User: The target is a PASTA domain-containing protein from Actinomycetes, possibly just one domain of it: MTPSSSSSSSSASEPAGSVVDQAKADLTKRLGVDAAEVSVVSSEEVTWPDGSLGCPEPGMRYTQALVPGNRTVLEAGGKQYSYHSGGHRAPFLCEQPQPPSR
The starting binder is an antibody Fv with these heavy and light chains: VH: QVQLLESGGKLVKPGGSLRLSCAASGFTFSSYDMIWIRQAPGKGLEWISYITKDGSRTIYADSLMGRFTISRDNAKNSLYLQMNSLRTEDTAVYYCARETTVTLTDDITIAAITHWGQGTLVTVSS VL: DIVMTQSPLSLPVTPGEPASISCRSSQSLLDPVGINMLEWYLQKPGQSPQLLIYLASNRYSGVPDRFSGSGSGTDFTLKISRVEAEDAGVYYCMQLFKFPLTFGGGTKVEIK

The predicted pose of the binder on its target:
Amino acid sequence: MTPSSSSSSSSASEPAGSVVDQAKADLTKRLGVDAAEVSVVSSEEVTWPDGSLGCPEPGMRYTQALVPGNRTVLEAGGKQYSYHSGGHRAPFLCEQPQPPSR
Amino acid sequence: QVQLLESGGKLVKPGGSLRLSCAASGFTFSSYDMIWIRQAPGKGLEWISYITKDGSRTIYADSLMGRFTISRDNAKNSLYLQMNSLRTEDTAVYYCARETTVTLTDDITIAAITHWGQGTLVTVSS
Amino acid sequence: DIVMTQSPLSLPVTPGEPASISCRSSQSLLDPVGINMLEWYLQKPGQSPQLLIYLASNRYSGVPDRFSGSGSGTDFTLKISRVEAEDAGVYYCMQLFKFPLTFGGGTKVEIK
């Protein structure tokens, strides 16, 4: 149990980084697992067809605009998790993802 | 000129039923989503129901407890609100309203509520 | 549900003076492209509501330029730079971010 583990935690204490880092941080907190248990399946820049960022929810209203963003797929415990971002919206977990337009 | 004219409001007893109509003119009615909003005497505005332009989707305020049904007849340029099991709390002026796609820039659009009817008064009293 | 809170409830104003009305939402109305899904309405005595401002800051057609909207996220303001007698009535904010659509409680502007 050395302070060297605190040096690895210094990466977690840096200012908000890439969308991948933010998605991993959210997923590790959400699942209560270590970062080593979360792997990145993919991360791609996408264009979303509207303000739902590929994650439309019942009852929500969306602007009709193409939104540049990111789709990051993580894996933990044999399950995949889709994280979406774009415009002013930081990465969030999307429970029922829809495909980007391009 | 866009016109929305509600009708059918009257005095009814609690437990009764009533059907409101909204006659639309001056625009292509079948191209617009429509909304009912009510205002109890001396009170604020309350959204109550929404219907898509083709009638395929309807949404209701939870406070209605399933007692009201929104519908439309695009061939007659008419919007309807069927109200059942009326309560004294349903006493209000009922407005129909049109949602219009507004454009901020060439690439960005969103719905806005741009046109309201003049309202029809429903009074529920014994 | 998104709760919309207006203040003040009543606003007596001397003609020619400015007026300011606050509207707060219980959650952000800002979408990813920077659009705030908030509208302002005026209901003059005995009339149905009329749209003044859409998307928080855009004056609807025919609305005088003394009306302006501002704010973002959860905090919004309607300003009247120089109140006229015809501006009397109840002002409502309303969010179109998600169903159920919800209105503020209203602000009654009275000319004194």
């Amino acid at each position: 149990m050395t302070p060297s583990s605190s040096s690895s935690s210094s990466s977690a204490s840096e200012p908000a980084g890439s969308v991948v880092d933010q998605a991993k941080a959210d997923l590790t907190k959400r699942l209560g697992v270590d970062a080593a248990e979360v792997s990145v399946v993919s991360s791609e820049e996408v264009t979303w067809p509207d303000g739902s960022l590929g994650c439309p929810e019942p009852g929500m209203r969306y602007t009709q605009a193409l939104v540049p963003g990111n789709r990051t797929v993580l894996e933990a415990g044999g399950k995949q998790y889709s994280y979406h971002s774009g415009g002013h919206r930081a990465p969030f977990l999307c429970e029922q993802p829809q495909p980007p337009s391009r | 000129q866009v016109q929305l004219l509600e009708s059918g409001g009257k005095l009814v007893k609690p437990g009764g039923s009533l059907r409101l109509s909204c006659a639309a003119s001056g625009f292509t009615f079948s191209s617009y989503d429509m909304i009912w909003i009510r205002q109890a005497p001396g009170k604020g505005l309350e959204w109550i129901s929404y219907i898509t332009k083709d009638g395929s989707r309807t949404i209701y305020a939870d406070s209605l407890m399933g007692r009201f049904t929104i519908s439309r007849d695009n061939a007659k340029n008419s919007l309807y609100l069927q109200m059942n099991s009326l309560r004294t709390e349903d006493t209000a002026v009922y407005y129909c309203a049109r949602e219009t796609t507004v454009t901020l820039t060439d690439d960005i659009t969103i719905a806005a509520i741009t046109h309201w009817g003049q309202g029809t008064l429903v009074t529920v009293s014994s | 549900d998104i709760v919309m809170t207006q203040s003040p409830l009543s606003l007596p104003v001397t003609p020619g003076e400015p007026a300011s009305i606050s509207c707060r939402s219980s959650q952000s109305l800002l979408d990813p492209v920077g659009i705030n899904m908030l509208e302002w309405y005026l209901q003059k005595p005995g009339q149905s509501p009329q749209l003044l401002i859409y998307l928080a800051s855009n004056r609807y057609s025919g609305v005088p330029d003394r009306f302006s909207g501002s704010g973002s996220g959860t905090d919004f303001t309607l300003k009247i730079s120089r109140v006229e007698a015809e501006d009397a009535g109840v002002y409502y904010c309303m969010q179109l971010f998600k169903f159920p659509l919800t209105f503020g409680g209203g602000t009654k502007v009275e000319i004194k």
Where do they meet?

Model: Mostly along the target's loops: Gly51, Leu53, the stretch from Gly59 to Ala65, and Gly87 to Arg89, with strand residues Val67 and Gly86 alongside. The antibody reaches them through heavy CDR-H3 and light CDR-L1 and CDR-L3. Numbering is sequential along each chain rather than following an antibody scheme. All structures and binding changes here are computed predictions, not observations.

User: With the starting design as the template, does heavy I108V make the binder less effective?

Model: No, it is predicted to be equally effective. Ile108 in CDR-H3 rests against the target's Ala65, and valine, one carbon smaller, does too. That extra carbon seems to add little. The template stays.

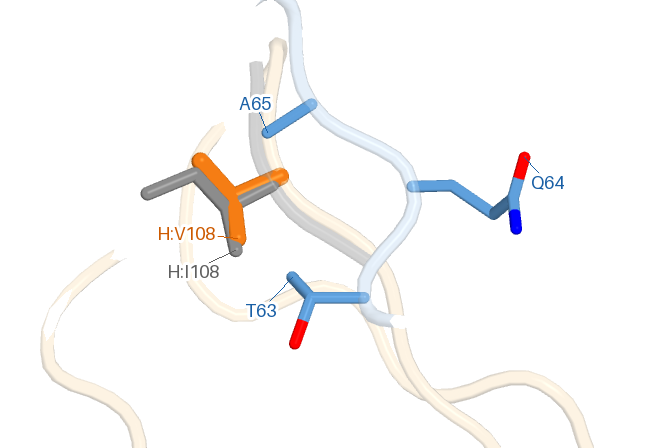
Heavy I108V beside target Thr63, Gln64 and Ala65, with the old side chain gray, the new one orange and the target's residues blue. In every panel, a dashed line is a polar contact in that particular model; a bond that most other predictions lack is treated as absent in the text.

User: How do heavy R57K and T109R together affect recognition of the target?

Model: Predicted recognition improves, and this design becomes the template. The contacts don't explain why. Heavy position 57, in CDR-H2, makes no consistent contact either way, and heavy Arg109 keeps the backbone hydrogen bond that threonine makes with the target's Gln64. Neither mutation can be credited alone.

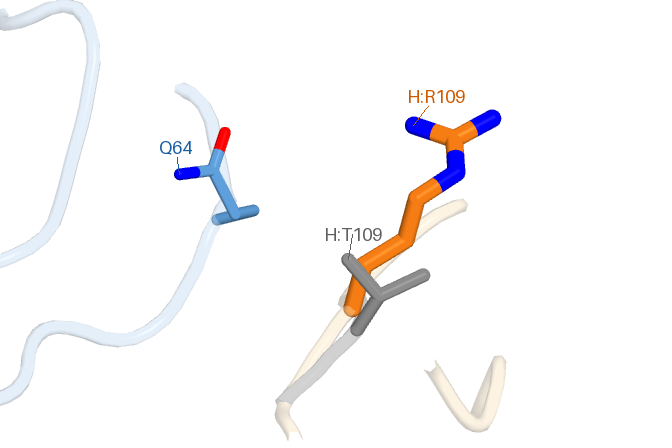
Heavy T109R beside target Gln64.

User: Does light D31A represent an improvement?

Model: No, a large predicted regression. Asp31 in CDR-L1 hydrogen-bonds to the target's Thr63, whereas alanine only grazes Thr63 and His88. Light Leu30 gains contact with His88, but that apparently cannot make up for losing the carboxylate, a good partner for a threonine hydroxyl. Asp31 stays.

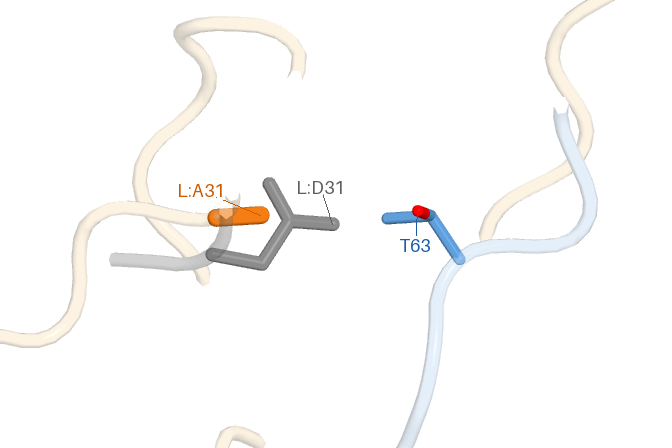
Light D31A beside target Thr63.

User: Weaker or stronger: the binder with light P32L, V33T and G34R?

Model: Weaker, by prediction, so all three are dropped. Pro32 lies against the target's Gly51, Leu53 and Arg89 and makes a backbone hydrogen bond with His88. Leucine keeps only Leu53, reaching Ser52 and Phe92 instead. Light residue 33 moves from target Thr63 to Val67, light Arg34 leans on His88, and light Ile35 meets Thr63. CDR-L1 seems to settle differently, at the cost of that backbone bond, though no mutation is isolated.

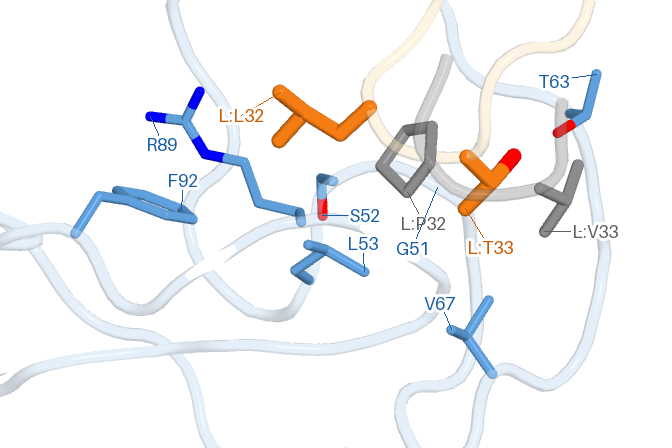
Light P32L and V33T among target Gly51, Ser52, Leu53, Thr63, Val67, Arg89 and Phe92.

User: Would light L96V, F97Y and F99N bind better or worse than the template?

Model: Worse, the model predicts, and the template stays. In CDR-L3, position 96 still just brushes the target's Arg61, and Tyr97 keeps phenylalanine's contact with Met60 and backbone bond to Arg61. Asn99 retains the backbone bond to target Gly59 and contact with Arg61, but no longer covers Gly59. Nearby, light Val33 shifts from Thr63 to Val67, while light Ile35 meets Thr63 and light Leu101 meets Arg61. Losing the ring at 99 is a plausible cause, but it is one change among three.

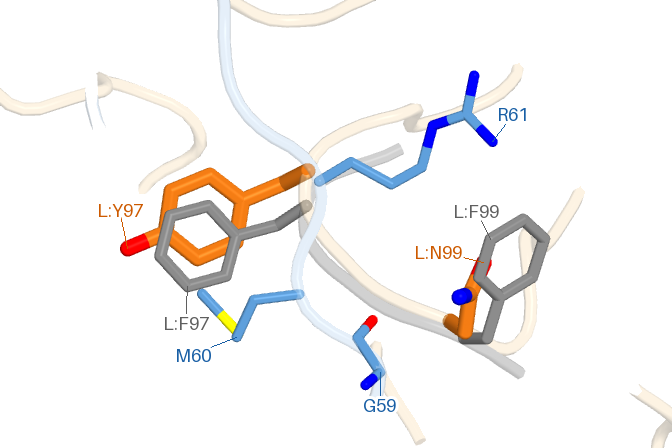
Light F99N and F97Y beside target Gly59, Met60 and Arg61.

User: Do heavy E99R and I108L make the binder less effective?

Model: Yes, far less effective in the prediction, and both are discarded. In the template, heavy Glu99 forms a salt bridge with the target's Arg61 and heavy Ile108 touches Ala65. The variant cannot be placed reliably, so its contacts are unknown. Facing one arginine with another is the likelier problem, although I108L may contribute.

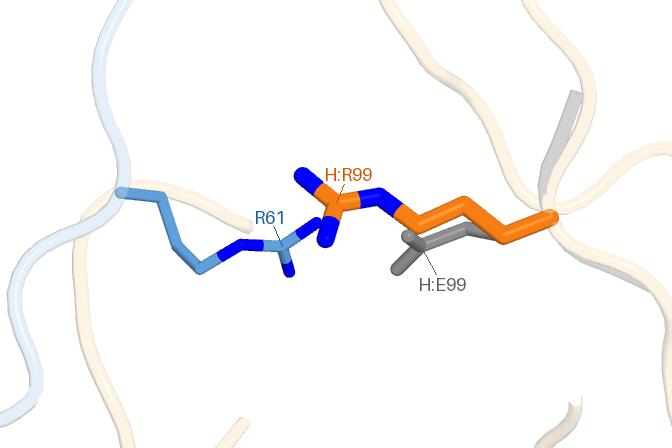
Heavy E99R beside target Arg61, with the variant laid onto the template's pose.

User: What does light F99S do to recognition?

Model: Predicted recognition suffers badly. Serine keeps the backbone bond to the target's Gly59 but loses the ring's packing against Gly59 and Arg61. In CDR-L1, light Pro32 also lets go of Arg89, and light Val33 of Thr63. A broad, flat ring suits an exposed glycine and the long arm of an arginine, and may steady the wider interface. Phe99 stays.

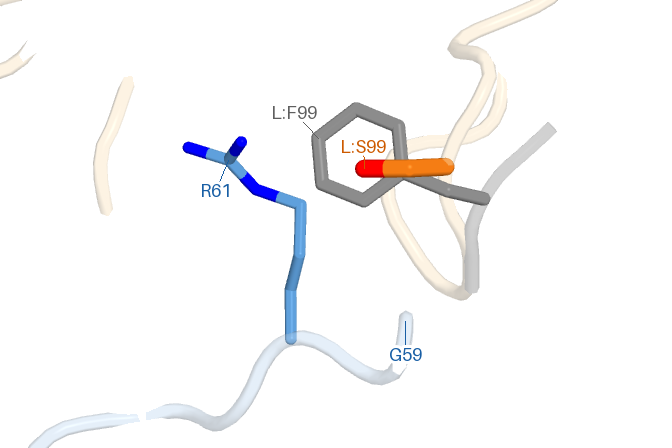
Light F99S beside target Gly59 and Arg61.

User: Is heavy I110N an improvement in binding?

Model: Yes, a predicted improvement, and it becomes the template. Isoleucine in CDR-H3 simply rests against the target's Thr63, while asparagine hydrogen-bonds to it. Light Val33 also gains contact with Ala65. An amide may suit this partly polar spot better than a bulky hydrocarbon, though the gain need not come from the bond alone.

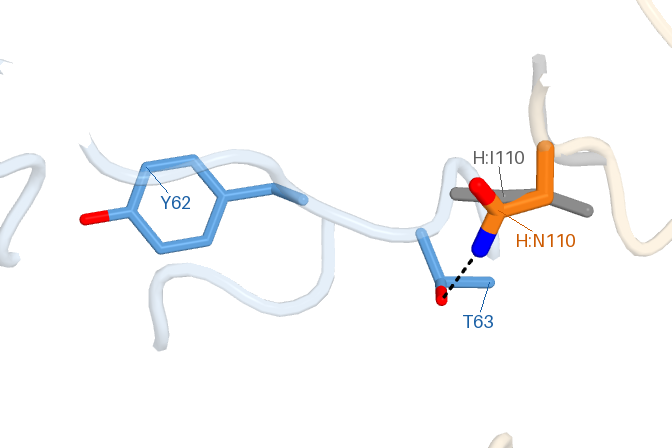
Heavy I110N beside target Tyr62 and Thr63.

User: Weaker or stronger: heavy N110V with light P32A and F97L?

Model: Neither, according to the model, so the template stays. Heavy Val110 trades the hydrogen bond to target Thr63 for packing. Light Ala32 loses Arg89 but keeps Leu53 and the backbone bond to His88. Light Leu97 preserves phenylalanine's contacts, while light Met37 loses Arg61 and Tyr62. The bond at heavy 110 thus looks dispensable in this combination, perhaps because the smaller valine also fits or another mutation compensates.

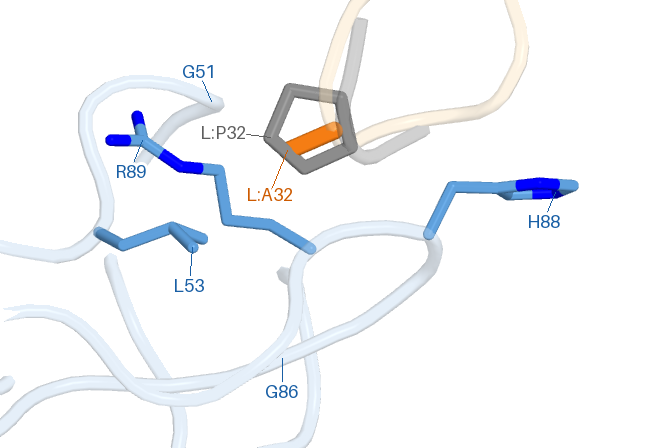
Light P32A among target Gly51, Leu53, Gly86, His88 and Arg89.

User: Would light F97L alone bind better or worse than the template?

Model: About the same, as modelled. Like phenylalanine, leucine lies against the target's Met60 and makes a backbone hydrogen bond with Arg61. A flexible methionine probably accepts various hydrophobic neighbours, so a ring seems unnecessary. The template keeps Phe97.

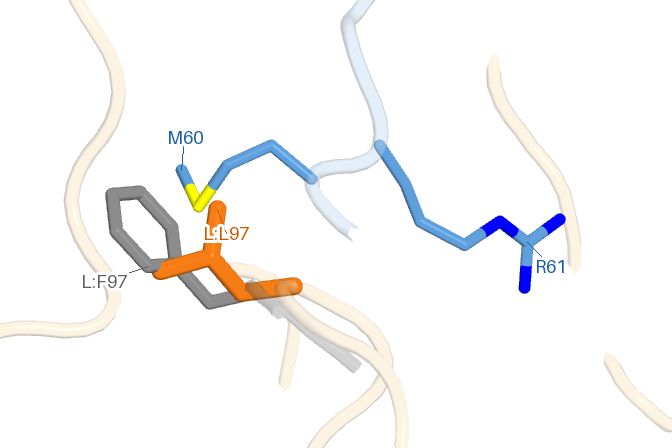
Light F97L beside target Met60 and Arg61.

User: Does light K98D make the binder less effective?

Model: Yes, it is predicted to be much less effective. Both lysine and aspartate touch the target's Met60, so the contacts don't account for the drop. Reversing the charge may be unfavorable, or lysine's long hydrocarbon stem may suit methionine better than a short carboxylate does. Lys98 stays.

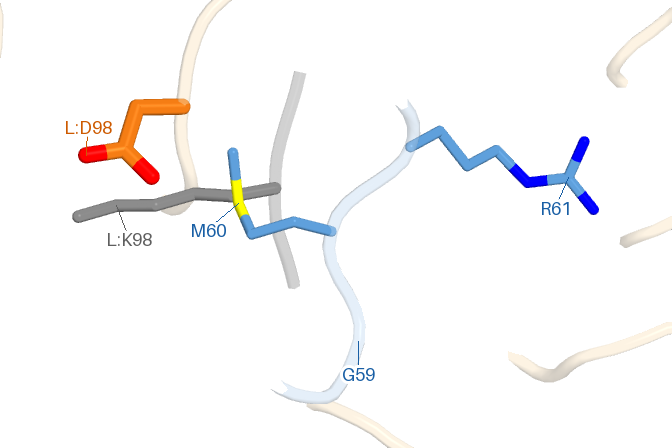
Light K98D beside target Gly59, Met60 and Arg61.

User: How does heavy R109L affect recognition?

Model: Predicted recognition looks essentially the same. Arginine and leucine both hydrogen-bond to the target's Gln64 through the backbone, which probably explains why such different side chains are interchangeable. The template is unchanged.

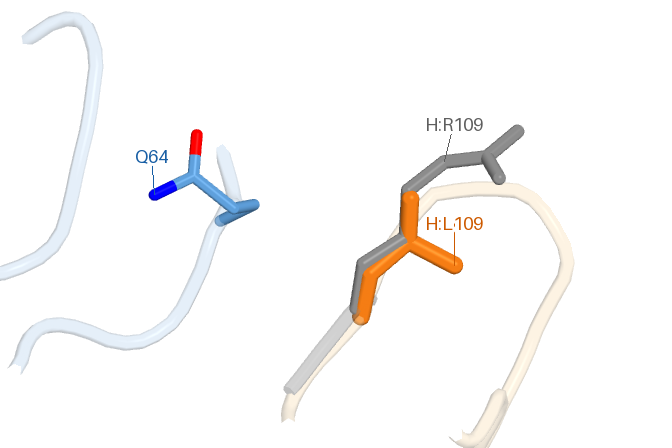
Heavy R109L beside target Gln64.

User: Does heavy R109L combined with light F99L represent an improvement?

Model: No, a predicted regression, and the pair is dropped. Heavy Leu109 keeps its backbone bond to target Gln64 and adds some packing there. Light Leu99 keeps both the bond and the packing with Gly59 but loses Arg61. Since R109L alone is neutral, F99L is the likely cause: being hydrophobic seems insufficient without the ring's reach.

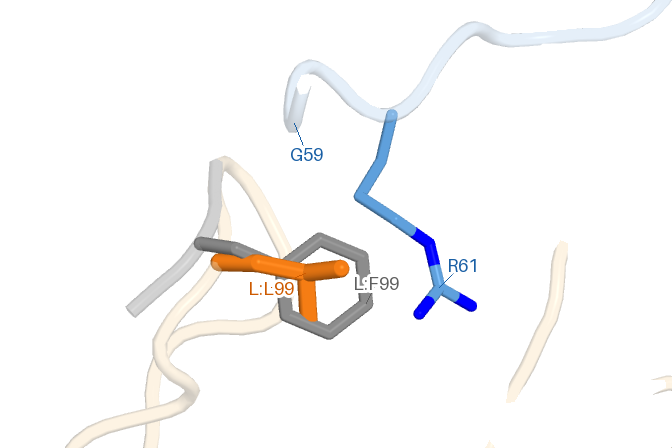
Light F99L beside target Gly59 and Arg61.

User: Weaker or stronger: light P32V with F97I?

Model: Neither, by prediction, so the template stays. Val32 keeps proline's contacts with target Leu53 and Arg89 and the backbone bond to His88, and adds Gly51. Ile97 holds Met60 and the backbone bond to Arg61, while light Val33 slips off Ala65. Both positions appear to tolerate these hydrophobic swaps, which leave the backbone bonds intact.

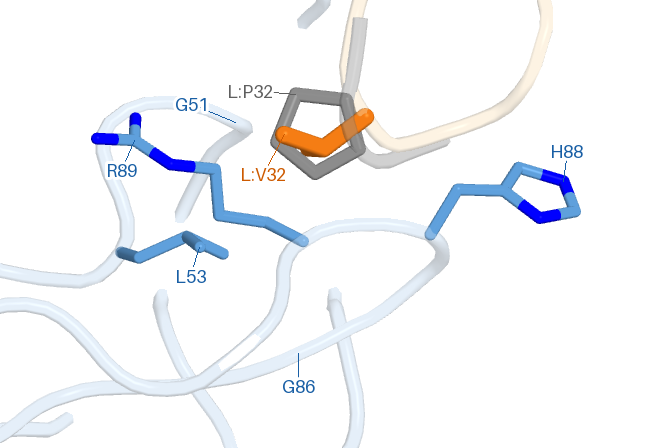
Light P32V among target Gly51, Leu53, Gly86, His88 and Arg89.

User: Would heavy A111N with light P32L and F99L bind better or worse than the template?

Model: Far worse, the model predicts, and none is kept. Heavy Ala111 only skims the target's Arg61, and asparagine skims Arg61 and Gln64. Light Leu32 touches Leu53 and Arg89 but again lacks the backbone bond to His88, suggesting that it is too long for this spot. Light Leu99 again loses Arg61. These losses may add up, though each mutation's share is unknown.

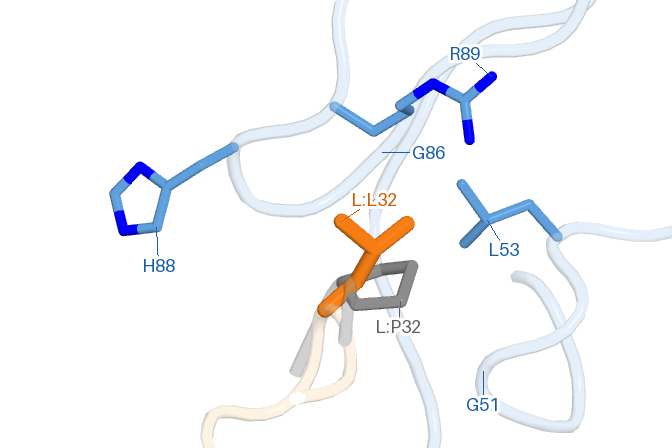
Light P32L among target Gly51, Leu53, Gly86, His88 and Arg89.

User: Do heavy R109T with light L30Y and P32A make the binder less effective?

Model: No, it is predicted to be more effective, and this design becomes the template. Light Leu30 has no lasting contact, whereas tyrosine both lies against the target's His88 and hydrogen-bonds to it, a natural pairing of polar rings. Light Ala32 gives up Arg89 but keeps Leu53 and the backbone bond to His88. Heavy 109 returns to threonine, still bonded to Gln64. The new contacts point to Tyr30, but no design tests it alone.

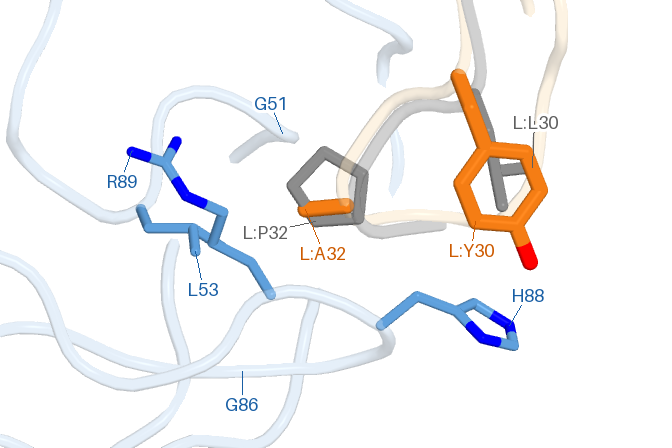
Light P32A and L30Y among target Gly51, Leu53, Gly86, His88 and Arg89.

User: What do heavy K57R and I113T with light F97L do to recognition?

Model: Predicted recognition is essentially unchanged, and the template stays. Heavy Arg57 just grazes the target's Gly59, where lysine makes no consistent contact, and heavy 113 has no stable partner either way. Light Leu97 again preserves the contacts with Met60 and Arg61. Light Met37 loses Tyr62, at no apparent cost.

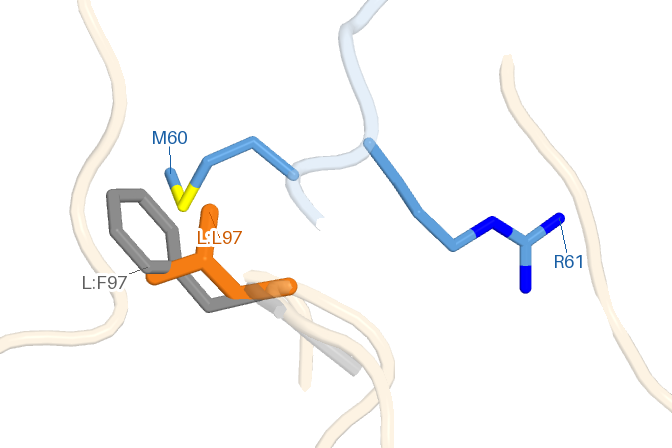
Light F97L beside target Met60 and Arg61.

User: Which design comes out best overall?

Model: The current template, which carries heavy R57K and I110N with light L30Y and P32A. It is predicted to bind far better than the starting design, with a confidently modelled interface: VH: QVQLLESGGKLVKPGGSLRLSCAASGFTFSSYDMIWIRQAPGKGLEWISYITKDGSKTIYADSLMGRFTISRDNAKNSLYLQMNSLRTEDTAVYYCARETTVTLTDDITNAAITHWGQGTLVTVSS VL: DIVMTQSPLSLPVTPGEPASISCRSSQSLYDAVGINMLEWYLQKPGQSPQLLIYLASNRYSGVPDRFSGSGSGTDFTLKISRVEAEDAGVYYCMQLFKFPLTFGGGTKVEIK

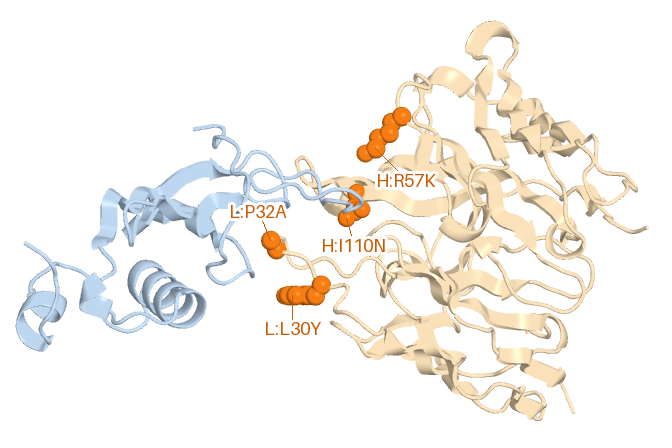
The whole final complex, with the target pale blue, the binder pale orange and the side chains that differ from the start as orange spheres.

User: So what does this target want from a binder?

Model: The predictions favor a grip centred on the target's Arg61, Thr63 and His88. Arg61 is best met by an acidic side chain at heavy 99 and a phenylalanine at light 99, whose ring also covers Gly59. Thr63 favors hydrogen-bonding partners, above all light Asp31. Heavy Asn110 improves on isoleucine there, although valine does as well in one combination. At His88, the best design pairs light Tyr30 with a compact residue at light 32, where proline, alanine and valine all preserve the backbone bond.

Beside target Met60, the predictions favor lysine at light 98 and accept phenylalanine, leucine or isoleucine at light 97. Heavy 108 takes isoleucine or valine against Ala65, and heavy 109 is permissive, apparently because its backbone does the work at Gln64.

They disfavor alanine at light 31, aspartate at light 98 and smaller, non-aromatic residues at light 99. Arginine at heavy 99 and leucine at light 32 also look worth avoiding, though both are seen only alongside other mutations.